# Mutating an antibody Fv against a bacterial DUF1653 protein

The binder covers a surface made largely of strands on a bacterial DUF1653 domain-containing protein. Aliphatic and aromatic side chains offer places to pack, while charged ones offer salt bridges.

Target sequence: MAYMHKNSKGESYYLHGRMVTLRGGLKLKIFYFARKPKGKDEIEAIPDGYKVVENKRTGLPMLKKAK

Starting Fv: VH: QVQLVQSGAEVKKPGSSVKVSCKASGGTLEIYIVGWVRQAPGQGLEWVGSVSLLLDLTNYARKFQGRVTITADKSSNIAYMELTSLRFEDTAVYYCARGPEPTPEDPTYYSPGDMGVWGQGTTVTVSS VL: QSALTQPPSASGSPGQSVTISCTGTYNDVELINYVSWYQQHAGKVPKLMIFEVSKRPSGVPDRFSGSKSGNTASLTVSGLQAEDEADYYCSSSPDPKSPVVFGGGTKLTVL

Here is the predicted structure of the unmutated complex.
């Protein structure tokens, strides 16, 4: 079950993650929030070392490294 | 190296439609926001719209709302921009562009305004 | 007009520093937090020089720098060279649900 973030506008977003291969052959896990669970790439919890940040104008959530 | 290769120049009559393609090679479009930017002769850059397959988002500039359709096909790795009801002032070079590669520091890269990879441009001329 | 305002022209002699401004119309400071800068030589495609106000993509010389103060972002070109003669555009988009805004462009002339 995907982690759900409800933004300040009452909209639900569902956390996803995917391993991608970058141009130099390096592998990186990317994260994104979608309006519906995609049935693939769903992540059940915020990964260690990250926090949810919400764009104040649009309410779009994203993960940022917790420094 | 990622390249964006666009379809060839088009000459169109007013009131007709044009569909420009943008094929990525050397990397997928799926994980990036693909933007479309035009430049009329002697003028500045003007955003037309953007598409994100990953986010299921399409966004259009207000002046093109109702006349533009931007899509992307994951399997072919091609993005498209279709502009209808063409006018003389739609004469421009149309660019597709893609955001920069994500990094370990920023693995959730959302900004469509950070267009790091550009296609060569497609000249669309609207002439009677 | 655009929500980002640039001067139409700027000039400098070789070796000098030139700063190009990009000011948010209607005092929209959120736009200034997400400014990118593009260089476009005549007849060429635009090239990303700066993103997120001050970040430089790989391959862009460090004599190109970006900053912001209040409702204005700035591109500074130090050690001005002949090949820096080009049009420069600022742009901003806070996220994918927001429009992308371009400034009107600044023609930089190297004297």
């Amino acid at each position: 079950m995907a982690y759900m973030h409800k933004n300040s506008k009452g909209e639900s977003y569902y956390l996803h993650g995917r391993m991608v291969t970058l141009r130099g052959g390096l592998k990186l896990k990317i994260f994104y929030f979608a309006r519906k669970p995609k049935g693939k790439d769903e992540i059940e919890a915020i990964p260690d070392g990250y926090k949810v940040v919400e764009n104040k104008r649009t309410g779009l959530p994203m993960l940022k490294k917790a420094k | 190296q990622v390249q964006l290769v666009q379809s060839g120049a088009e000459v169109k009559k007013p009131g007709s439609s044009v569909k420009v393609s943008c094929k990525a090679s050397g990397g997928t479009l799926e994980i990036y926001i693909v933007g479309w930017v035009r430049q009329a002769p002697g003028q500045g850059l003007e955003w037309v719209g953007s598409v994100s397959l990953l986010l299921d988002l399409t966004n259009y500039a207000r002046k093109f709302q109702g006349r533009v359709t931007i899509t992307a096909d994951k399997s072919s790795n091609i993005a498209y921009m279709e502009l209808t009801s063409l006018r003389f002032e739609d004469t421009a070079v149309y660019y597709c562009a893609r955001g920069p590669e994500p990094t370990p520091e920023d693995p959730t890269y959302y900004s469509p305004g950070d267009m790091g990879v550009w296609g060569q441009g497609t000249t669309v001329t609207v002439s009677s | 007009q655009s929500a980002l305002t640039q001067p139409p022209s700027a000039s400098g002699s070789p070796g000098q520093s030139v700063t190009i401004s990009c000011t948010g119309t209607y005092n929209d400071v959120e736009l200034i937090n997400y400014v990118s800068w593009y260089q476009q030589h005549a007849g060429k495609v635009p090239k990303l020089m700066i993103f997120e106000v001050s970040k430089r993509p790989s391959g862009v010389p460090d004599r190109f720098s970006g900053s912001k103060s209040g409702n204005t972002a700035s591109l500074t070109v130090s050690g001005l060279q002949a090949e820096d003669e080009a049009d420069y555009y600022c742009s901003s988009s806070p996220d994918p649900k927001s429009p992308v805004v371009f400034g009107g462009g600044t023609k930089l002339t190297v004297l």

Binder residues are marked HC (heavy chain) or LC (light chain), and unmarked residues are the target's. Numbering is sequential along each chain. All structures and binding changes come from computation, not experiment. Each trial mutates the best design so far, called the template.

## Trial 1: HC D56T and LC K97G

Q: HC Asp56 forms a salt bridge with Lys38. LC Lys97 forms one with Glu11, hydrogen-bonds to Tyr13 and Thr58, and lies against Thr58 and Leu60. After these mutations, does binding go down?

A: Yes, predicted binding goes down. The replacements only graze the target, so the lost salt bridges and hydrogen bonds are a likely cause.

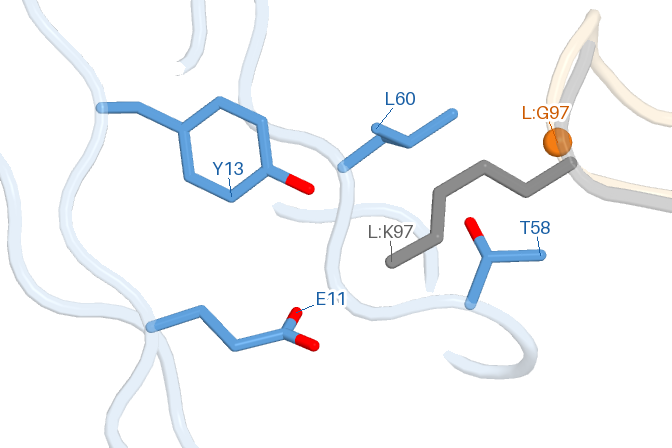
LC K97G, with the old side chain gray, the new residue orange, and target Glu11, Tyr13, Thr58 and Leu60 blue. Only one of the repeated predictions is pictured each time, with dashes for its possible hydrogen bonds; some don't hold up in repeat predictions, and the text doesn't count them.

## Trial 2: HC L53Q and LC P94H

Q: HC Leu53 just brushes Lys38, as LC Pro94 does Asn55. What do these mutations do to binding?

A: They enhance predicted binding, and both enter the template. HC Gln53 and LC His94 hydrogen-bond through their backbones to Lys38 and Asn55, respectively. The histidine also packs against and hydrogen-bonds to Arg57, and HC Pro107 gains a backbone bond with Phe31. These added bonds probably help.

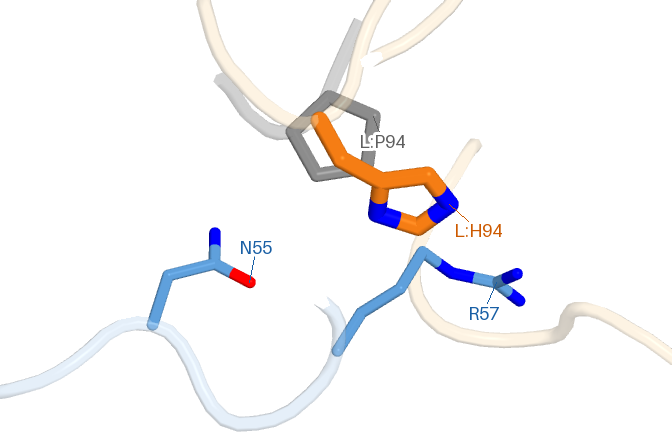
LC P94H with target Asn55 and Arg57.

## Trial 3: LC N27Y and LC H94Q

Q: LC Asn27 has no lasting target contact, while LC His94 holds Asn55 and Arg57. How would binding shift with these mutations?

A: It would probably not shift, according to the prediction, so the template stays. LC Tyr27 finds no partner and LC Gln94 only skims Asn55 and Arg57. The contacts do not explain this tolerance.

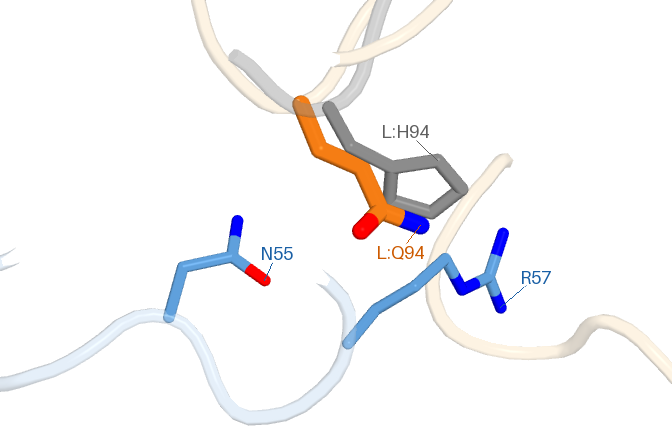
LC H94Q with target Asn55 and Arg57.

## Trial 4: HC T108S and LC E30N

Q: HC Thr108 rests on Met62, and LC Glu30 grazes Lys56. Assuming both are mutated, is binding predicted to drop?

A: No, it is predicted to stay level, and neither mutation is kept. LC Asn30 has no stable contact. HC Ser108 hydrogen-bonds to the Leu63 backbone, perhaps offsetting the lost packing.

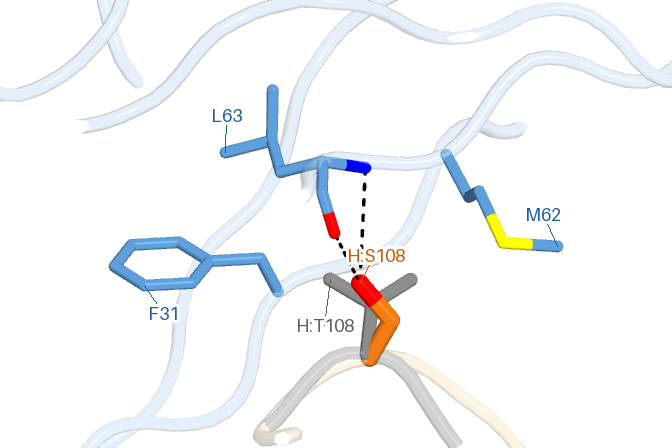
HC T108S with target Phe31, Met62 and Leu63.

## Trial 5: LC P96S and LC S98Y

Q: LC Pro96 sits against Leu60, and LC Ser98 lightly touches Arg57 and Thr58. Do these mutations improve binding?

A: No, they make predicted binding worse. Neither new residue engages the target, and LC Lys97 loses its bond to the Thr58 backbone, suggesting a less well seated loop.

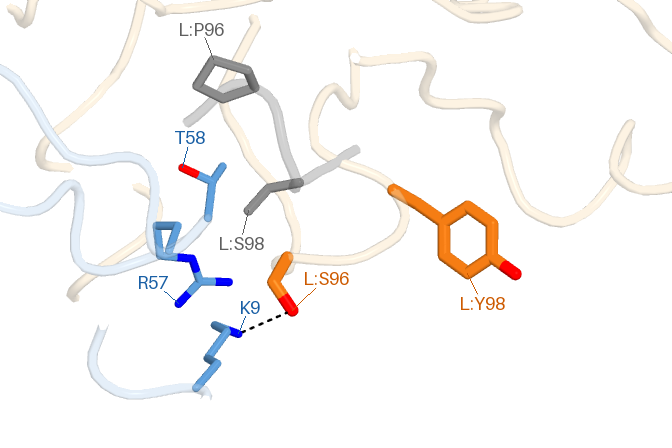
LC P96S and LC S98Y with target Lys9, Arg57 and Thr58, the old binder overlaid on the new pose.

## Trial 6: HC Y110M and LC D95W

Q: HC Tyr110 packs against Tyr32, Leu60 and Met62 and hydrogen-bonds to the Phe33 backbone. LC Asp95 lies against Asn55, Thr58 and Leu60, hydrogen-bonding to Thr58. Do these mutations reduce affinity?

A: Yes, modelled affinity falls sharply. HC Met110 makes no stable contact, and LC Trp95 merely brushes Leu60. Losing the tyrosine's ring and hydroxyl may hurt, as may tryptophan's bulk.

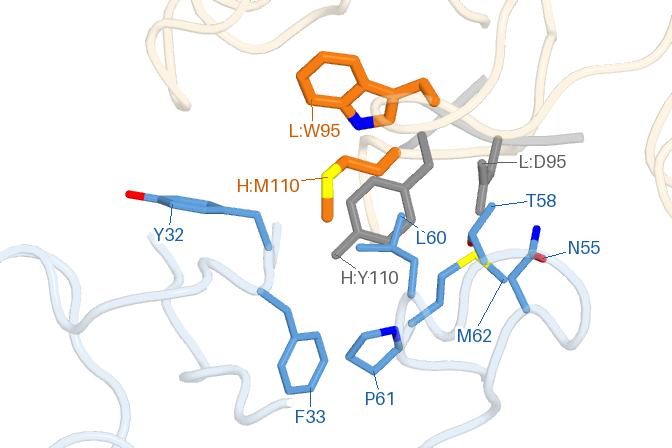
HC Y110M and LC D95W with target Tyr32, Phe33, Asn55, Thr58, Leu60 and Met62.

## Trial 7: HC Y32R and LC N27S

Q: HC Tyr32 grazes Leu22, and LC Asn27 has no regular partner. Does binding go down after these mutations?

A: Yes, predicted binding goes far down. Neither replacement holds the target. HC Glu101 loses Leu22 and Arg23, and HC Tyr110 loses Met62, so HC Tyr32 may normally brace their loop, CDR-H3.

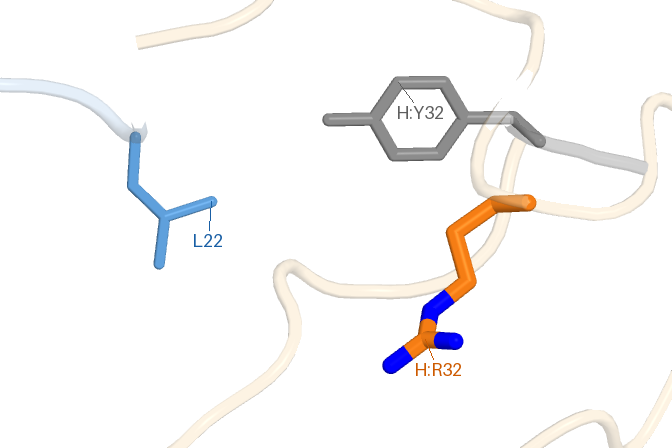
HC Y32R with target Leu22.

## Trial 8: HC P102I and LC H94W

Q: HC Pro102 nestles against Leu22, Leu28 and Ile30, while LC His94 bonds to Asn55 and Arg57. What do these mutations do to binding?

A: They greatly impair predicted binding. The variant cannot be placed reliably on the target, so its contacts offer no explanation.

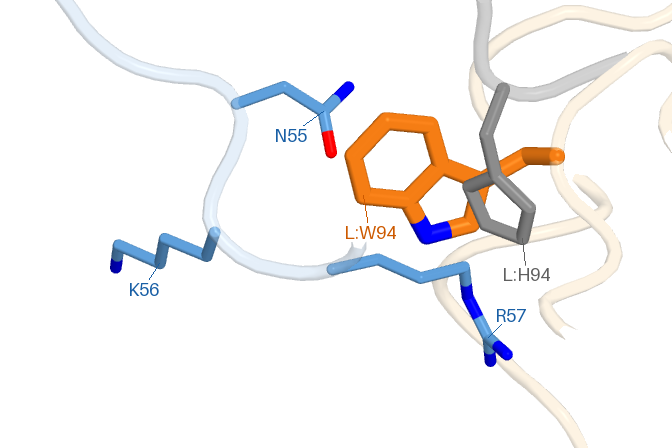
LC H94W with target Asn55, Lys56 and Arg57, the variant overlaid on the template's pose.

## Trial 9: LC N27W and LC D95Y

Q: LC Asn27 lacks a steady partner, whereas LC Asp95 meets Asn55, Thr58 and Leu60. How would binding shift with aromatics at both positions?

A: It is expected to weaken greatly. LC Trp27 gains no contact, and LC Tyr95 only skims Leu60. As with LC Trp95, a large ring seems to fit the aspartate's site poorly.

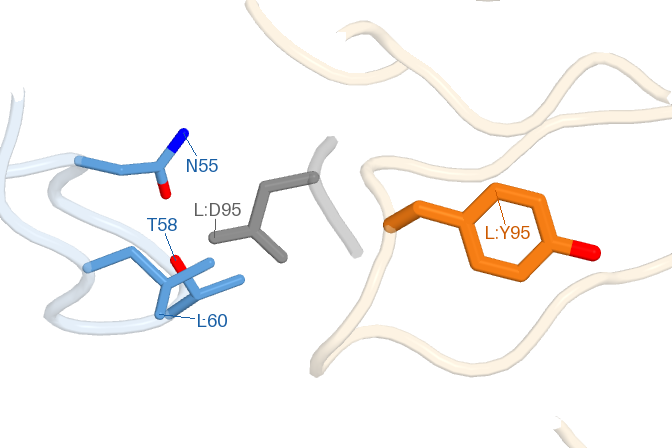
LC D95Y with target Asn55, Thr58 and Leu60.

## Trial 10: HC D114A

Q: HC Asp114, in CDR-H3, has no lasting target contact. Assuming it becomes alanine, is binding predicted to drop?

A: No, it is predicted to rise, and the mutation joins the template. HC Ala114 has no partner either, and HC Leu54 loses a backbone bond to Lys38, so contacts do not explain the gain. Removing the charge might alter the loop's preferred shape.

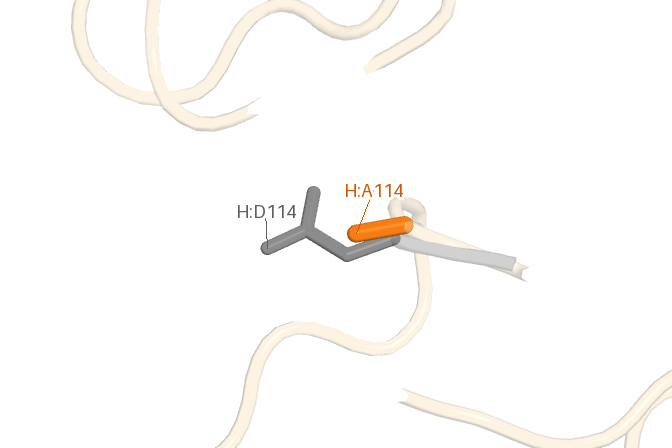
HC D114A, with no target residue near enough to draw.

## Trial 11: LC D95S

Q: LC Asp95 now hydrogen-bonds to Asn55 and Thr58, packing against both and Leu60. Does serine improve binding?

A: No, it makes predicted binding much worse. LC Ser95 keeps Thr58 and Leu60 but loses Asn55. The shorter, uncharged side chain probably suffers by giving up that contact with nothing gained in return.

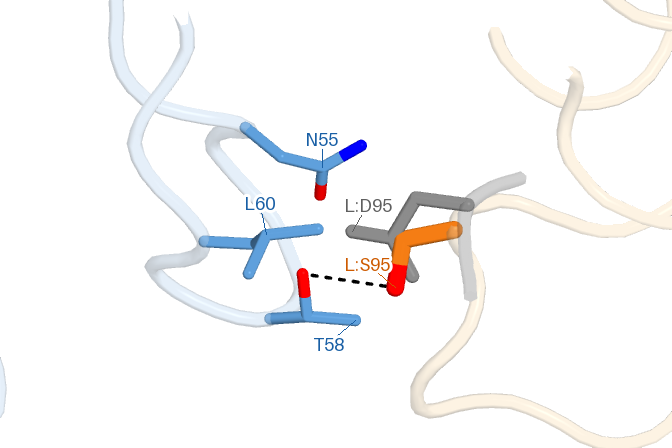
LC D95S with target Asn55, Thr58 and Leu60.

## Trial 12: HC P102L and LC P96A

Q: HC Pro102 rests on Leu22 and Ile30, and LC Pro96 on Leu60. Do these mutations reduce affinity?

A: No, computed affinity seems steady, and the template stays. HC Leu102 brushes Leu22, Leu28 and Ile30, and LC Ala96 brushes Leu60. Light nonpolar contact may suffice here, even though HC Glu101 also loses Leu22 and Arg23.

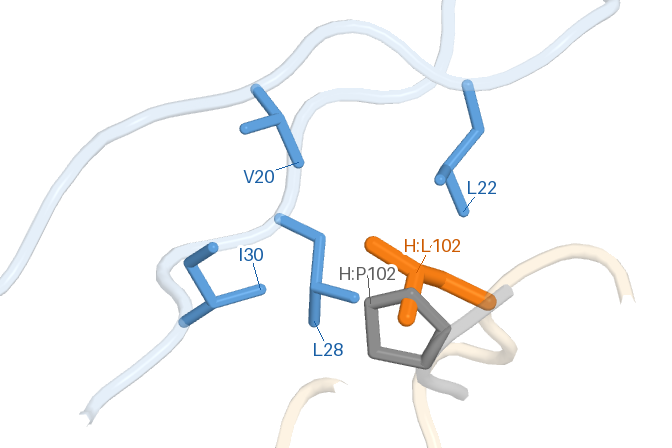
HC P102L with target Val20, Leu22, Leu28 and Ile30.

## Trial 13: HC P100M and LC D95P

Q: HC Pro100 has no stable target contact, while LC Asp95 engages Asn55, Thr58 and Leu60. After these mutations, does binding go down?

A: No, predicted binding goes up instead, and both enter the template. Neither new residue holds the target, but HC Pro104 and HC Glu105 gain backbone hydrogen bonds to Tyr50 and Lys65, respectively, and HC Leu55 meets Ala34. Removing one proline and adding another may reshape the loops enough to outweigh the lost contacts. Neither mutation can be credited alone.

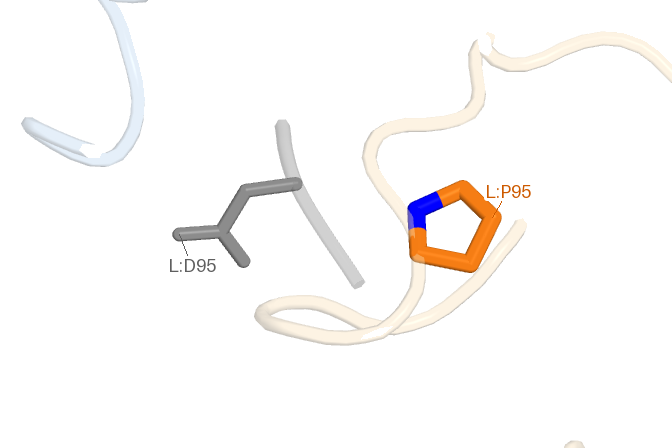
LC D95P, the old binder overlaid on the new pose, with no target residue near enough to draw.

## Trial 14: HC P107S

Q: HC Pro107 shares a backbone hydrogen bond with Phe31 and packs against Phe31, Tyr50 and Leu63. What does serine do to binding?

A: It severely impairs predicted binding. HC Ser107 keeps both Phe31 contacts but loses Tyr50 and Leu63. A small polar side chain probably cannot fill this hydrophobic site as the proline ring does.

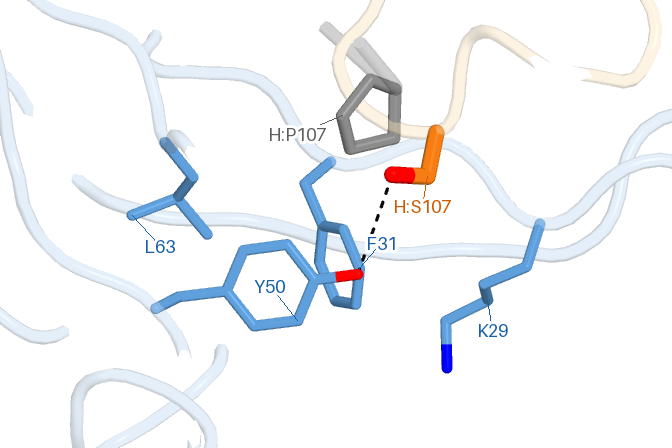
HC P107S with target Lys29, Phe31, Tyr50 and Leu63.

## Trial 15: LC H94P and LC P95D

Q: LC His94 hydrogen-bonds to Asn55 and lies against Asn55, Arg57 and Thr58, while LC Pro95 has no regular partner. How would binding shift with the starting residues restored?

A: It is expected to weaken. LC Asp95 regains Asn55, Thr58 and Leu60, but LC Pro94 only grazes Asn55 and Arg57. HC Pro107 loses Leu63 and HC Tyr109 its backbone bond with Phe31, suggesting that this pair influences how CDR-H3 sits.

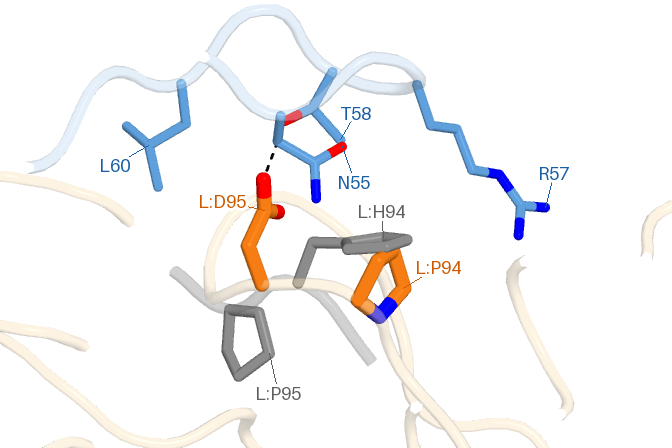
LC H94P and LC P95D with target Asn55, Arg57, Thr58 and Leu60.

## Trial 16: HC E30V and HC P107V

Q: HC Glu30 forms a salt bridge with Arg18, and HC Pro107 sits among Phe31, Tyr50 and Leu63. Assuming both become valine, is binding predicted to drop?

A: Yes, it is predicted to drop steeply. No trustworthy structure of the complex emerges, so blaming the lost charge or ring remains conjecture.

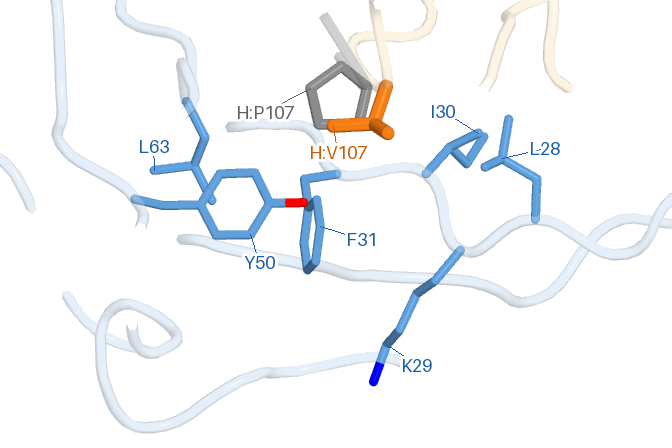
HC P107V with target residues including Phe31, Tyr50 and Leu63.

## The resulting design

The best design is the template from trial 13, carrying HC L53Q, HC P100M, HC D114A, LC P94H and LC D95P. It is predicted to bind far better than the start, with moderate confidence in the modelled interface.

Final Fv: VH: QVQLVQSGAEVKKPGSSVKVSCKASGGTLEIYIVGWVRQAPGQGLEWVGSVSQLLDLTNYARKFQGRVTITADKSSNIAYMELTSLRFEDTAVYYCARGMEPTPEDPTYYSPGAMGVWGQGTTVTVSS VL: QSALTQPPSASGSPGQSVTISCTGTYNDVELINYVSWYQQHAGKVPKLMIFEVSKRPSGVPDRFSGSKSGNTASLTVSGLQAEDEADYYCSSSHPPKSPVVFGGGTKLTVL

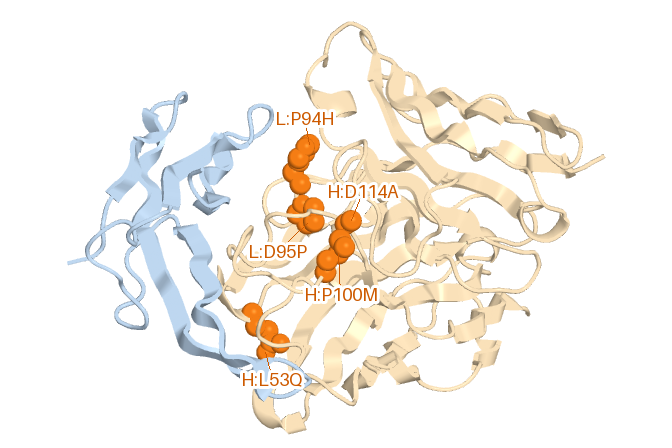
The final complex, with the target pale blue, the binder pale orange and the mutated side chains as orange spheres.

## What this target wants

The predictions favor a CDR-H3 that hydrogen-bonds to the target's backbone and covers its hydrophobic side chains. That means proline at HC 107 against Phe31, Tyr50 and Leu63, and probably tyrosine at HC 110 against Tyr32 and Leu60. Nonpolar HC Ile31, HC Leu54 and HC Leu55 extend the packing, though they go untested.

Around this core, the models favor complementary charges: HC Glu30 with Arg18, HC Asp56 with Lys38, LC Asp28 with Arg57, LC Lys97 with Glu11, and HC Asp106 and LC Glu52 with Lys64. They also favor LC His94 beside Asn55 and Arg57, although glutamine appears tolerated. Outside direct contact, they prefer alanine to aspartate at HC 114, and favor HC Met100 combined with LC Pro95.

The predictions argue most clearly against serine at HC 107 or LC 95. Paired mutations also caution against large aromatics at LC 94 or LC 95, replacing HC Tyr32 or HC Tyr110, and stripping away salt bridges.